Interviewer: A leucine on a helix of the target, the sulfur reduction protein DsrE from a candidate division NC10 bacterium, sits between two loops of our starting nanobody. Both chains are numbered sequentially, without an antibody scheme.

The target is: MGKQVTVLIRRPPLNSDKAAEGLRVAVGYTLAAGQRVTACFVGDGVYAAGPLQPAVVGAPELEKHLTTLKELGHRLVGDASAVRERPGLTLRPEVELLEPAEILDLLTVSDLVVPF

The starting binder is: QVQLVESGGGLVQPGGSLRLSCAASGIISYIESMGWYRQAPGKQRELVARSDIEGKIYYADSVKGRFTISRDNDKSTVYLQMNSLKPEDTAVYYCNILYDPEGPFDFDLSWGQGTQVTVSS

What surrounds that leucine?

Designer: It is the target's L31, with R24, V27, G28 and T30 in the helix and A32, A33 and G34 in the following loop. Target K64, H65, T68, E71 and L72 form another helical stretch. Every structure and outcome here is a prediction, with no binding measured.

Interviewer: What about binder replacements D to N at position 52 and I to V at position 53, in CDR2?

Designer: D52 rests on target A32 and A33, hydrogen bonding to the A33 backbone, while I53 meets L31. The pair is predicted to be harmless but no gain, so the start remains the working design. Those contacts mostly fade, but binder R50 gains backbone hydrogen bonds to target T30 and A32, perhaps compensating.

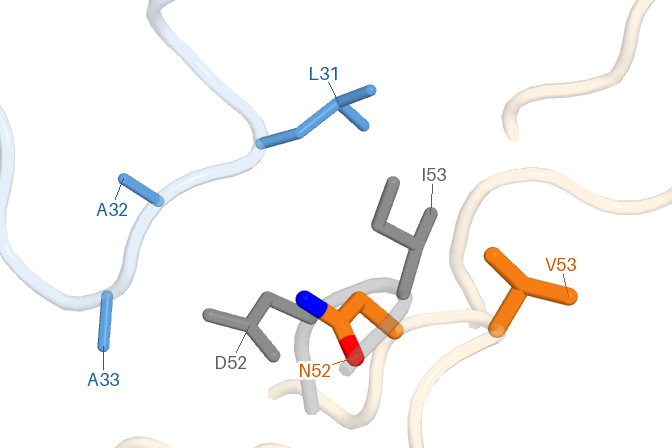
D to N at position 52 and I to V at position 53 near target L31, A32 and A33, with old side chains gray, new ones orange and target residues blue. Dashes in these pictures mark polar contacts in a single prediction; the discussion ignores those that don't recur across predictions.

Interviewer: And Y to D at position 58, with L to P at position 109?

Designer: Y58 lies against target A33 and G34, and L109, in CDR3, against T68 and L72. This variant ranks far worse, with no reliable placement on the target. Proline may distort the loop, though either replacement could be responsible.

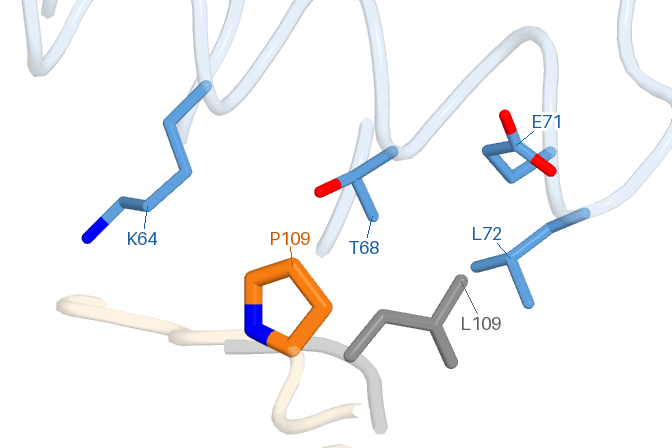
L to P at position 109, beside target T68 and L72.

Interviewer: What of D to R at position 106 and D to P at position 108?

Designer: Both aspartates form salt bridges with target K64, though D106 also sits near the like-charged E61. The change is predicted to be harmful, and the binding position becomes uncertain. The lysine probably benefits from acidic partners.

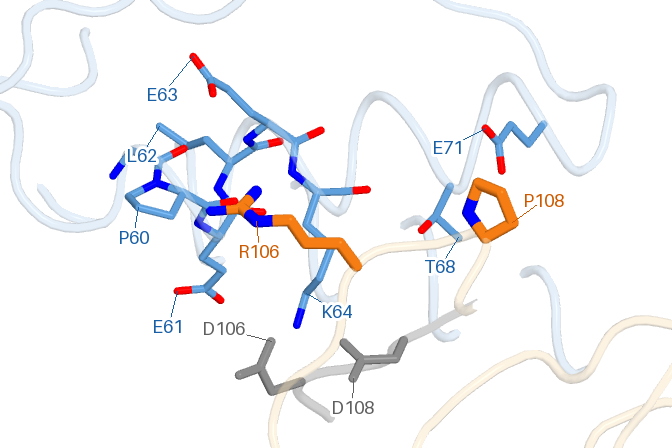
D to R at position 106 and D to P at position 108, laid onto the earlier pose near target E61 and K64.

Interviewer: Suppose F goes to W at position 105, and D to A at position 108?

Designer: F105 leans on target R24, and D108 pairs with K64. The variant ranks worse and finds no dependable pose. Losing the D108 salt bridge is a shared suspect with the previous variant, but tryptophan's bulk may also matter.

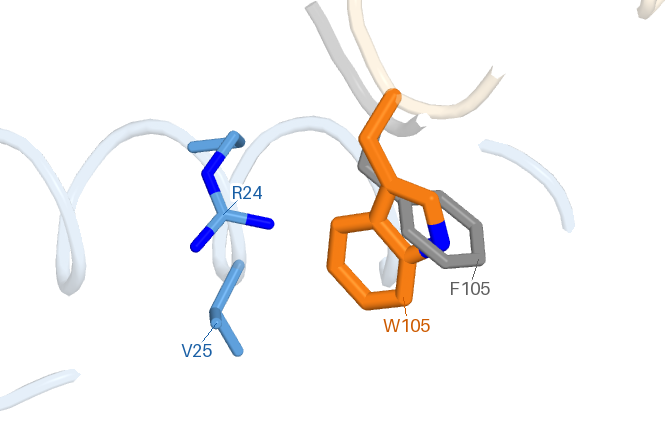
F to W at position 105, near target R24 and V25.

Interviewer: How about I to R at position 53 with L to I at position 109?

Designer: I53 touches target L31, and L109 touches T68 and L72. These replacements are predicted to be very harmful, leaving the complex poorly defined. A charge beside L31, or isoleucine's branching near the backbone, could spoil the fit.

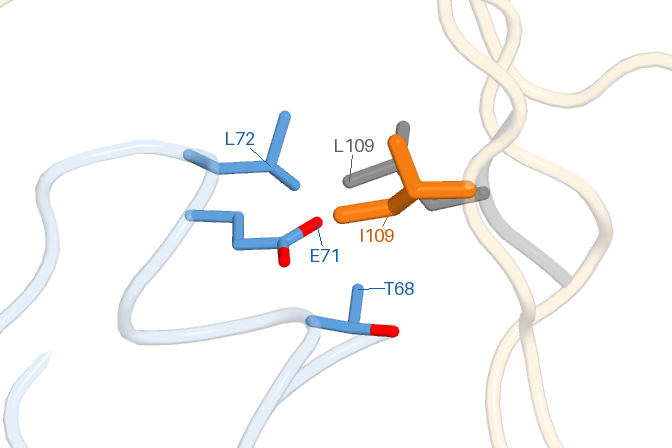
L to I at position 109, laid onto the earlier pose by target T68, E71 and L72.

Interviewer: What does E to Y at position 32 do alongside Y to D at position 58?

Designer: Binder E32, in CDR1, has no lasting contact, and Y58 covers target A33 and G34. The variant ranks better and becomes the working design. Y32 reaches target L31, plausibly shielding it from water, and D58 stays against A33. Binder R50 bonds to the target's T30 backbone, while binder F107 gains R24 but loses a hydrogen bond to H65. Since D58 is tolerated here, proline looks the likelier culprit in its earlier pairing.

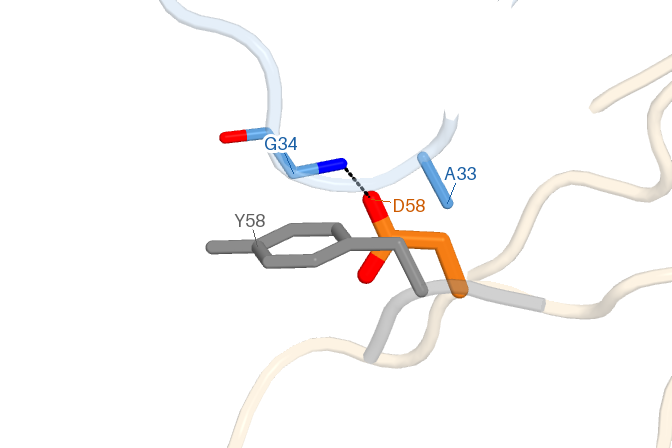
Y to D at position 58, next to target A33 and G34.

Interviewer: And I to T at position 57, with E to P at position 102?

Designer: Neither original residue holds on to the target. The result ranks worse. T57 only grazes target A33, P102 stays clear, and other binder residues actually gain contacts, so the contacts offer no explanation.

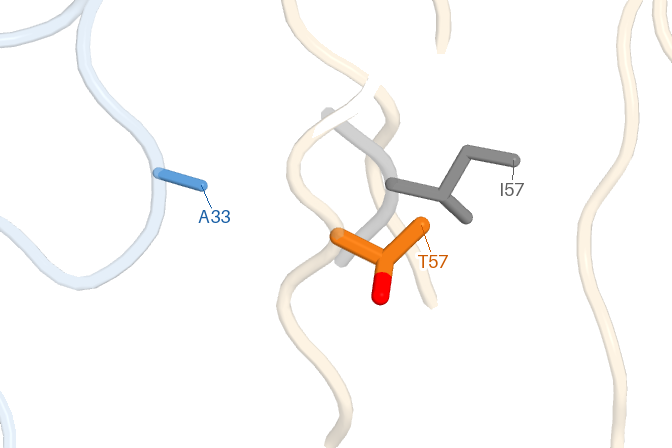
I to T at position 57, near target A33.

Interviewer: What happens with K to G at position 56 and F to Y at position 105?

Designer: K56 rests on target A33, while F105 now just brushes R24. The pair is predicted to be helpful, and both enter the working design. G56 hardly reaches A33, and Y105 still only brushes R24. Glycine might ease the CDR2 turn, but no new contact accounts for the gain.

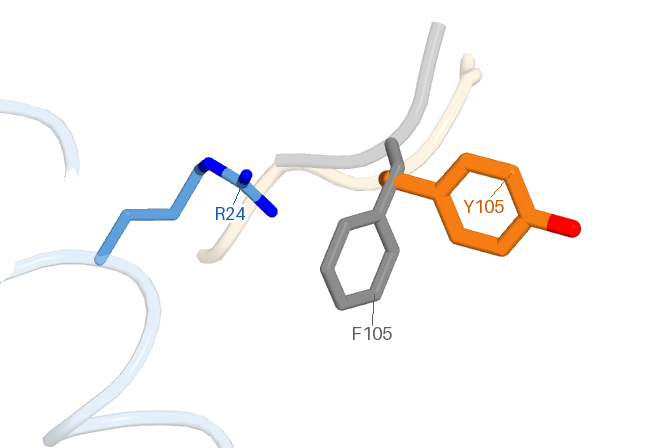
F to Y at position 105, beside target R24.

Interviewer: Then L to Y at position 98, with Y back to F at position 105?

Designer: L98 sits against target V27, and Y105 skims R24. This ranks far worse, with no convincing pose. F105 is tolerated in earlier designs, so I suspect tyrosine is too large at 98.

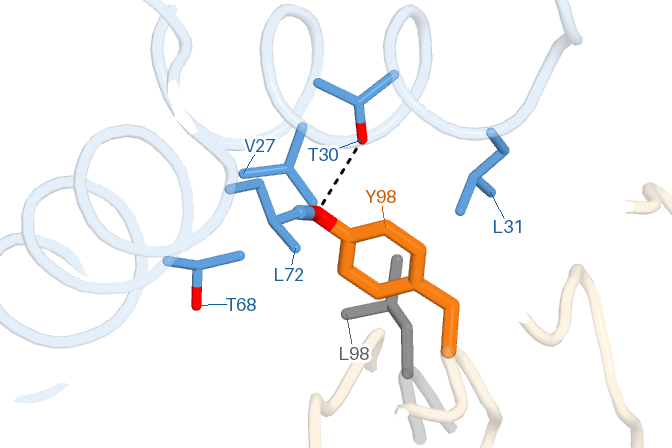
L to Y at position 98, among target V27, L31, T68 and L72.

Interviewer: What about D to E at position 58 and L to I at position 109?

Designer: D58 touches target A33 and hydrogen bonds to the G34 backbone, while L109 spans T68 and L72. The prediction is that this is harmful. E58 keeps the aspartate's contacts, but I109 loses T68. Binder Y37 stops resting on target L72, and binder D106 trades its K64 salt bridge and H65 hydrogen bond for a backbone bond to K64. Leucine's shape seems to suit this helix better.

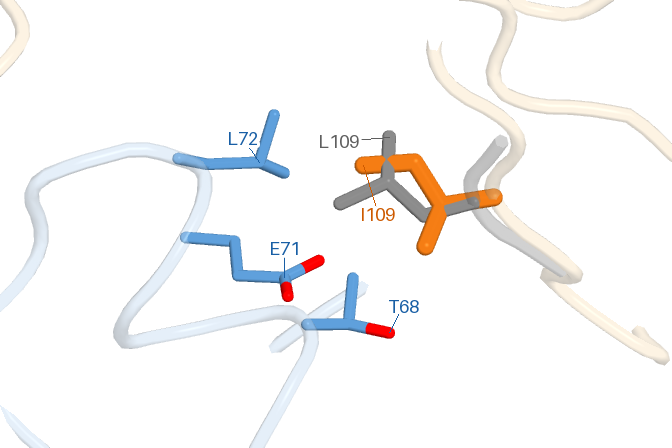
L to I at position 109, against target T68, E71 and L72.

Interviewer: And Y to G at position 30, with I to A at position 53?

Designer: Neither binder residue has a steady contact at this stage. The variant ranks better and takes over as the working design. The smaller residues make none either, but binder D52 regains its hydrogen bond to target A33, while binder L98 loosens from V27. Less bulk may let the loops settle.

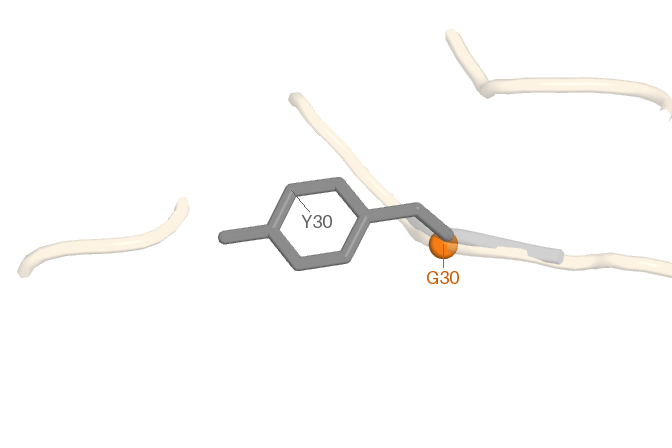
Y to G at binder position 30, with no target residue close enough to draw.

Interviewer: What comes of R to Q at position 50 and D to Y at position 52?

Designer: Both hydrogen bond to the target backbone, R50 at T30 and L31, and D52 at A33. The replacements are predicted to be helpful and are carried forward. Q50 makes no stable contact, while Y52 lies across target L31, A32 and A33. Covering that nonpolar patch may outweigh the lost bonds, though the two effects cannot be separated.

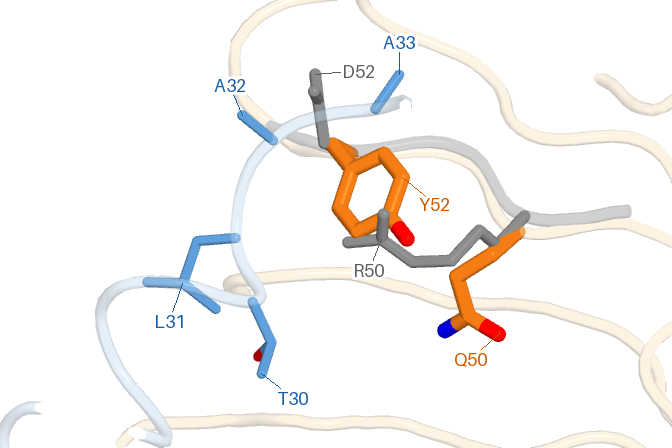
R to Q at position 50 and D to Y at position 52, by target T30, L31, A32 and A33.

Interviewer: How about Y to F at position 32 and Y to L at position 105?

Designer: Y32 presses on target L31, and Y105 grazes R24. The variant ranks about the same, so the working design stands. Both contacts persist, suggesting that neither hydroxyl is essential.

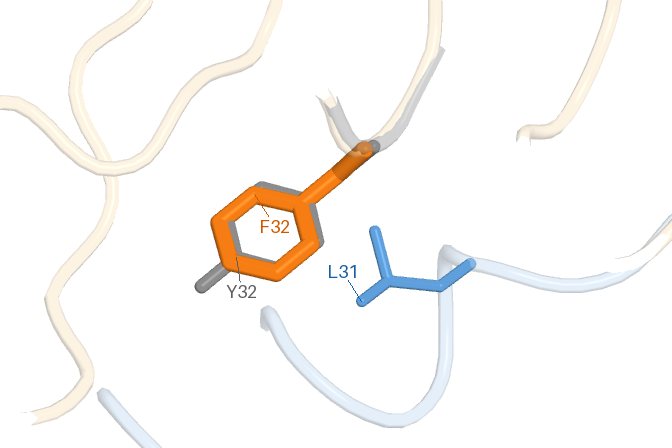
Y to F at position 32, beside target L31.

Interviewer: And Y to L at position 52, with Y to E at position 105?

Designer: Y52 covers target L31 through A33, while Y105 is marginal at R24. This combination ranks far worse. L52 keeps the patch, but E105 pairs with target K64, binder D106 bridges to R24, and binder F107 loses R24, G28 and L31. The new salt bridges may pull CDR3 out of place.

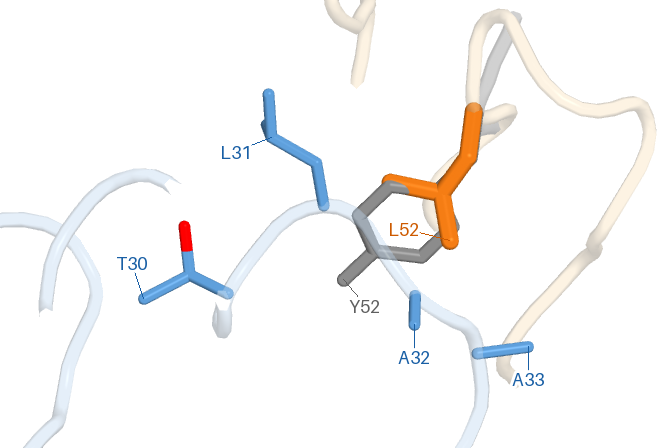
Y to L at position 52, over target L31, A32 and A33.

Interviewer: What of Y to R at position 105 and F to W at position 107?

Designer: Y105 skims target R24. F107 nestles among R24, V27, G28, L31 and H65, with a backbone hydrogen bond to K64. The pair is predicted to be harmful. W107 keeps those neighbors and bonds to the R24 backbone, but lacks the K64 bond. R105 sits against R24, so repulsion may contribute.

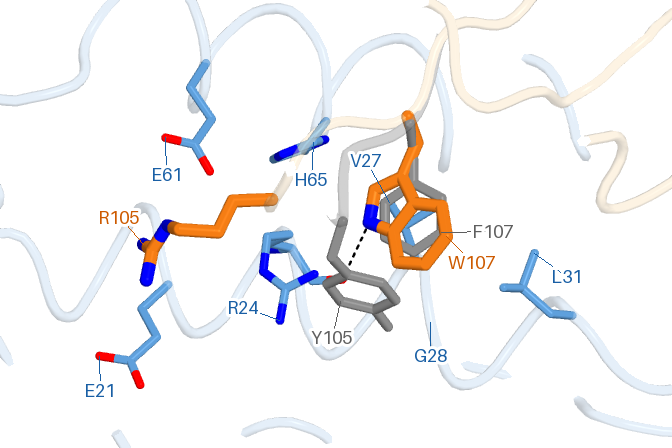
Y to R at position 105 and F to W at position 107, near target R24, V27, L31 and H65.

Interviewer: Suppose I goes to V at position 57, and F to P at position 107?

Designer: I57 scarcely reaches target A33, whereas F107 fills that pocket between the helices. The variant ranks far worse. The binder shifts, with P107 touching only K64 and V57 out of contact. Binder Y32 leaves target L31, and binder D58 leaves A33. Losing the ring probably removes an anchor.

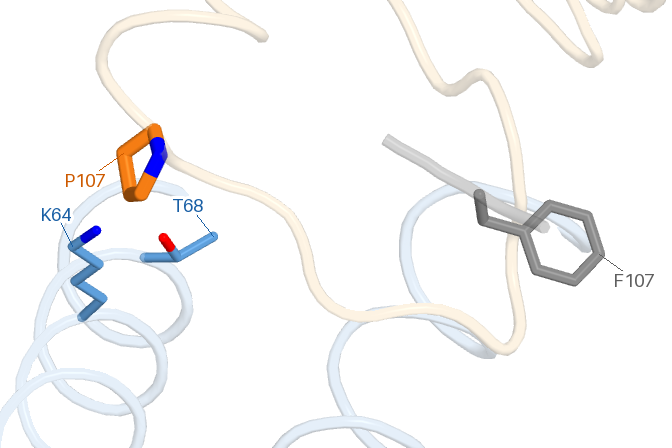
F to P at position 107 near target K64 and T68, with the old binder laid onto the new pose.

Interviewer: And Y to E at position 52, with L to I at position 109?

Designer: Y52 lies on target L31 through A33, and L109 on T68 and L72. The predicted effect is very harmful, and no trustworthy pose emerges. Glutamate likely covers the nonpolar patch poorly, and I109 is again a suspect.

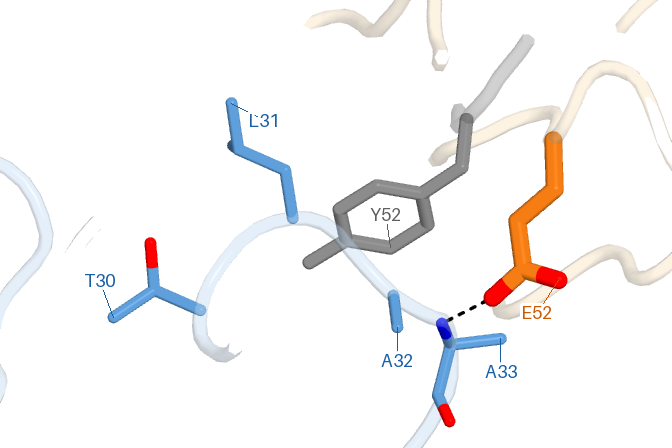
Y to E at position 52, by target L31, A32 and A33.

Interviewer: What about Y to W at position 52 and Y to D at position 105?

Designer: The tyrosines meet the target's L31 patch and, faintly, R24. This ranks worse. W52 extends to target T30, and D105 still only brushes R24, so the contacts leave the decline unexplained.

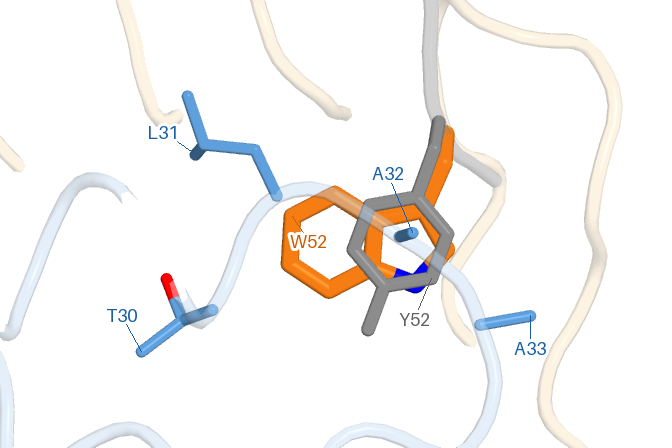
Y to W at position 52, over target T30, L31, A32 and A33.

Interviewer: And D to S at position 58, with L to F at position 98?

Designer: D58 touches target A33 and bonds to the G34 backbone. L98 lightly borders V27, T30, L31, T68 and L72. The variant is predicted to be very harmful. S58 loses the hydrogen bond, and F98 presses on V27, L31 and T68. Crowding would fit the tyrosine result at 98, though the lost bond may contribute.

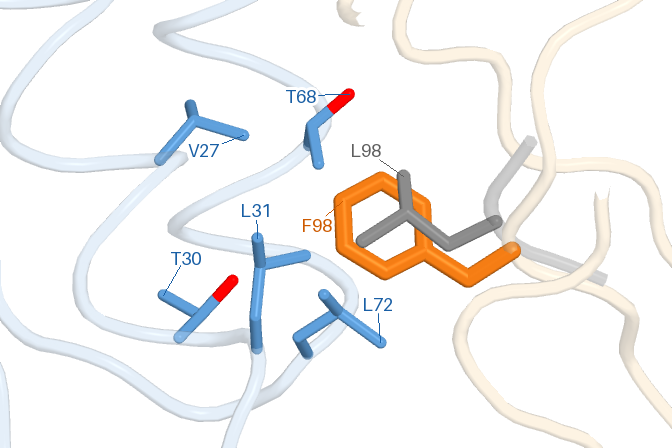
L to F at position 98, among target V27, L31 and T68.

Interviewer: Which design comes out on top?

Designer: The working design with G30, Y32, Q50, Y52, A53, G56, D58 and Y105. It ranks far better than the start, with a confidently predicted interface.

Its sequence is: QVQLVESGGGLVQPGGSLRLSCAASGIISGIYSMGWYRQAPGKQRELVAQSYAEGGIDYADSVKGRFTISRDNDKSTVYLQMNSLKPEDTAVYYCNILYDPEGPYDFDLSWGQGTQVTVSS

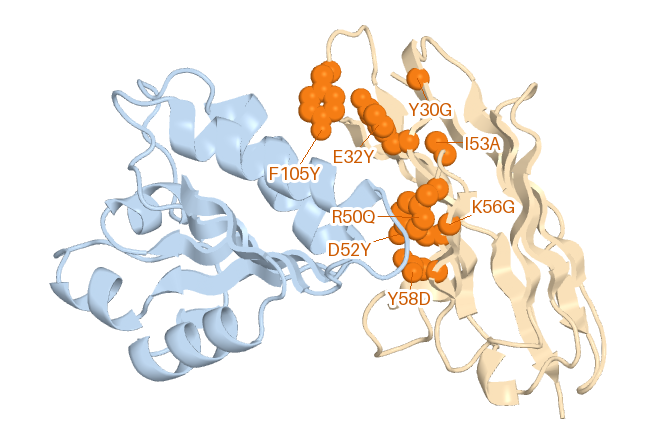
The whole final complex, with the target pale blue, the binder pale orange and side chains that differ from the start as orange spheres.

Interviewer: So what does this target want from a binder?

Designer: The predictions favor aromatic cover around target L31: tyrosine or phenylalanine at binder position 32, tyrosine at 52, and phenylalanine at 107, reaching between the helices. Binder aspartates at 106 and 108 pair with target K64, and one at 58 bonds to the G34 backbone. Binder L109 fits against target T68 and L72, flanked by framework Y37 on L72 and W111 on E71.

They disfavor rings at 98, isoleucine at 109, charges at 105, prolines in CDR3 and giving up the D108 salt bridge. Because replacements come in pairs, these individual preferences remain inferences.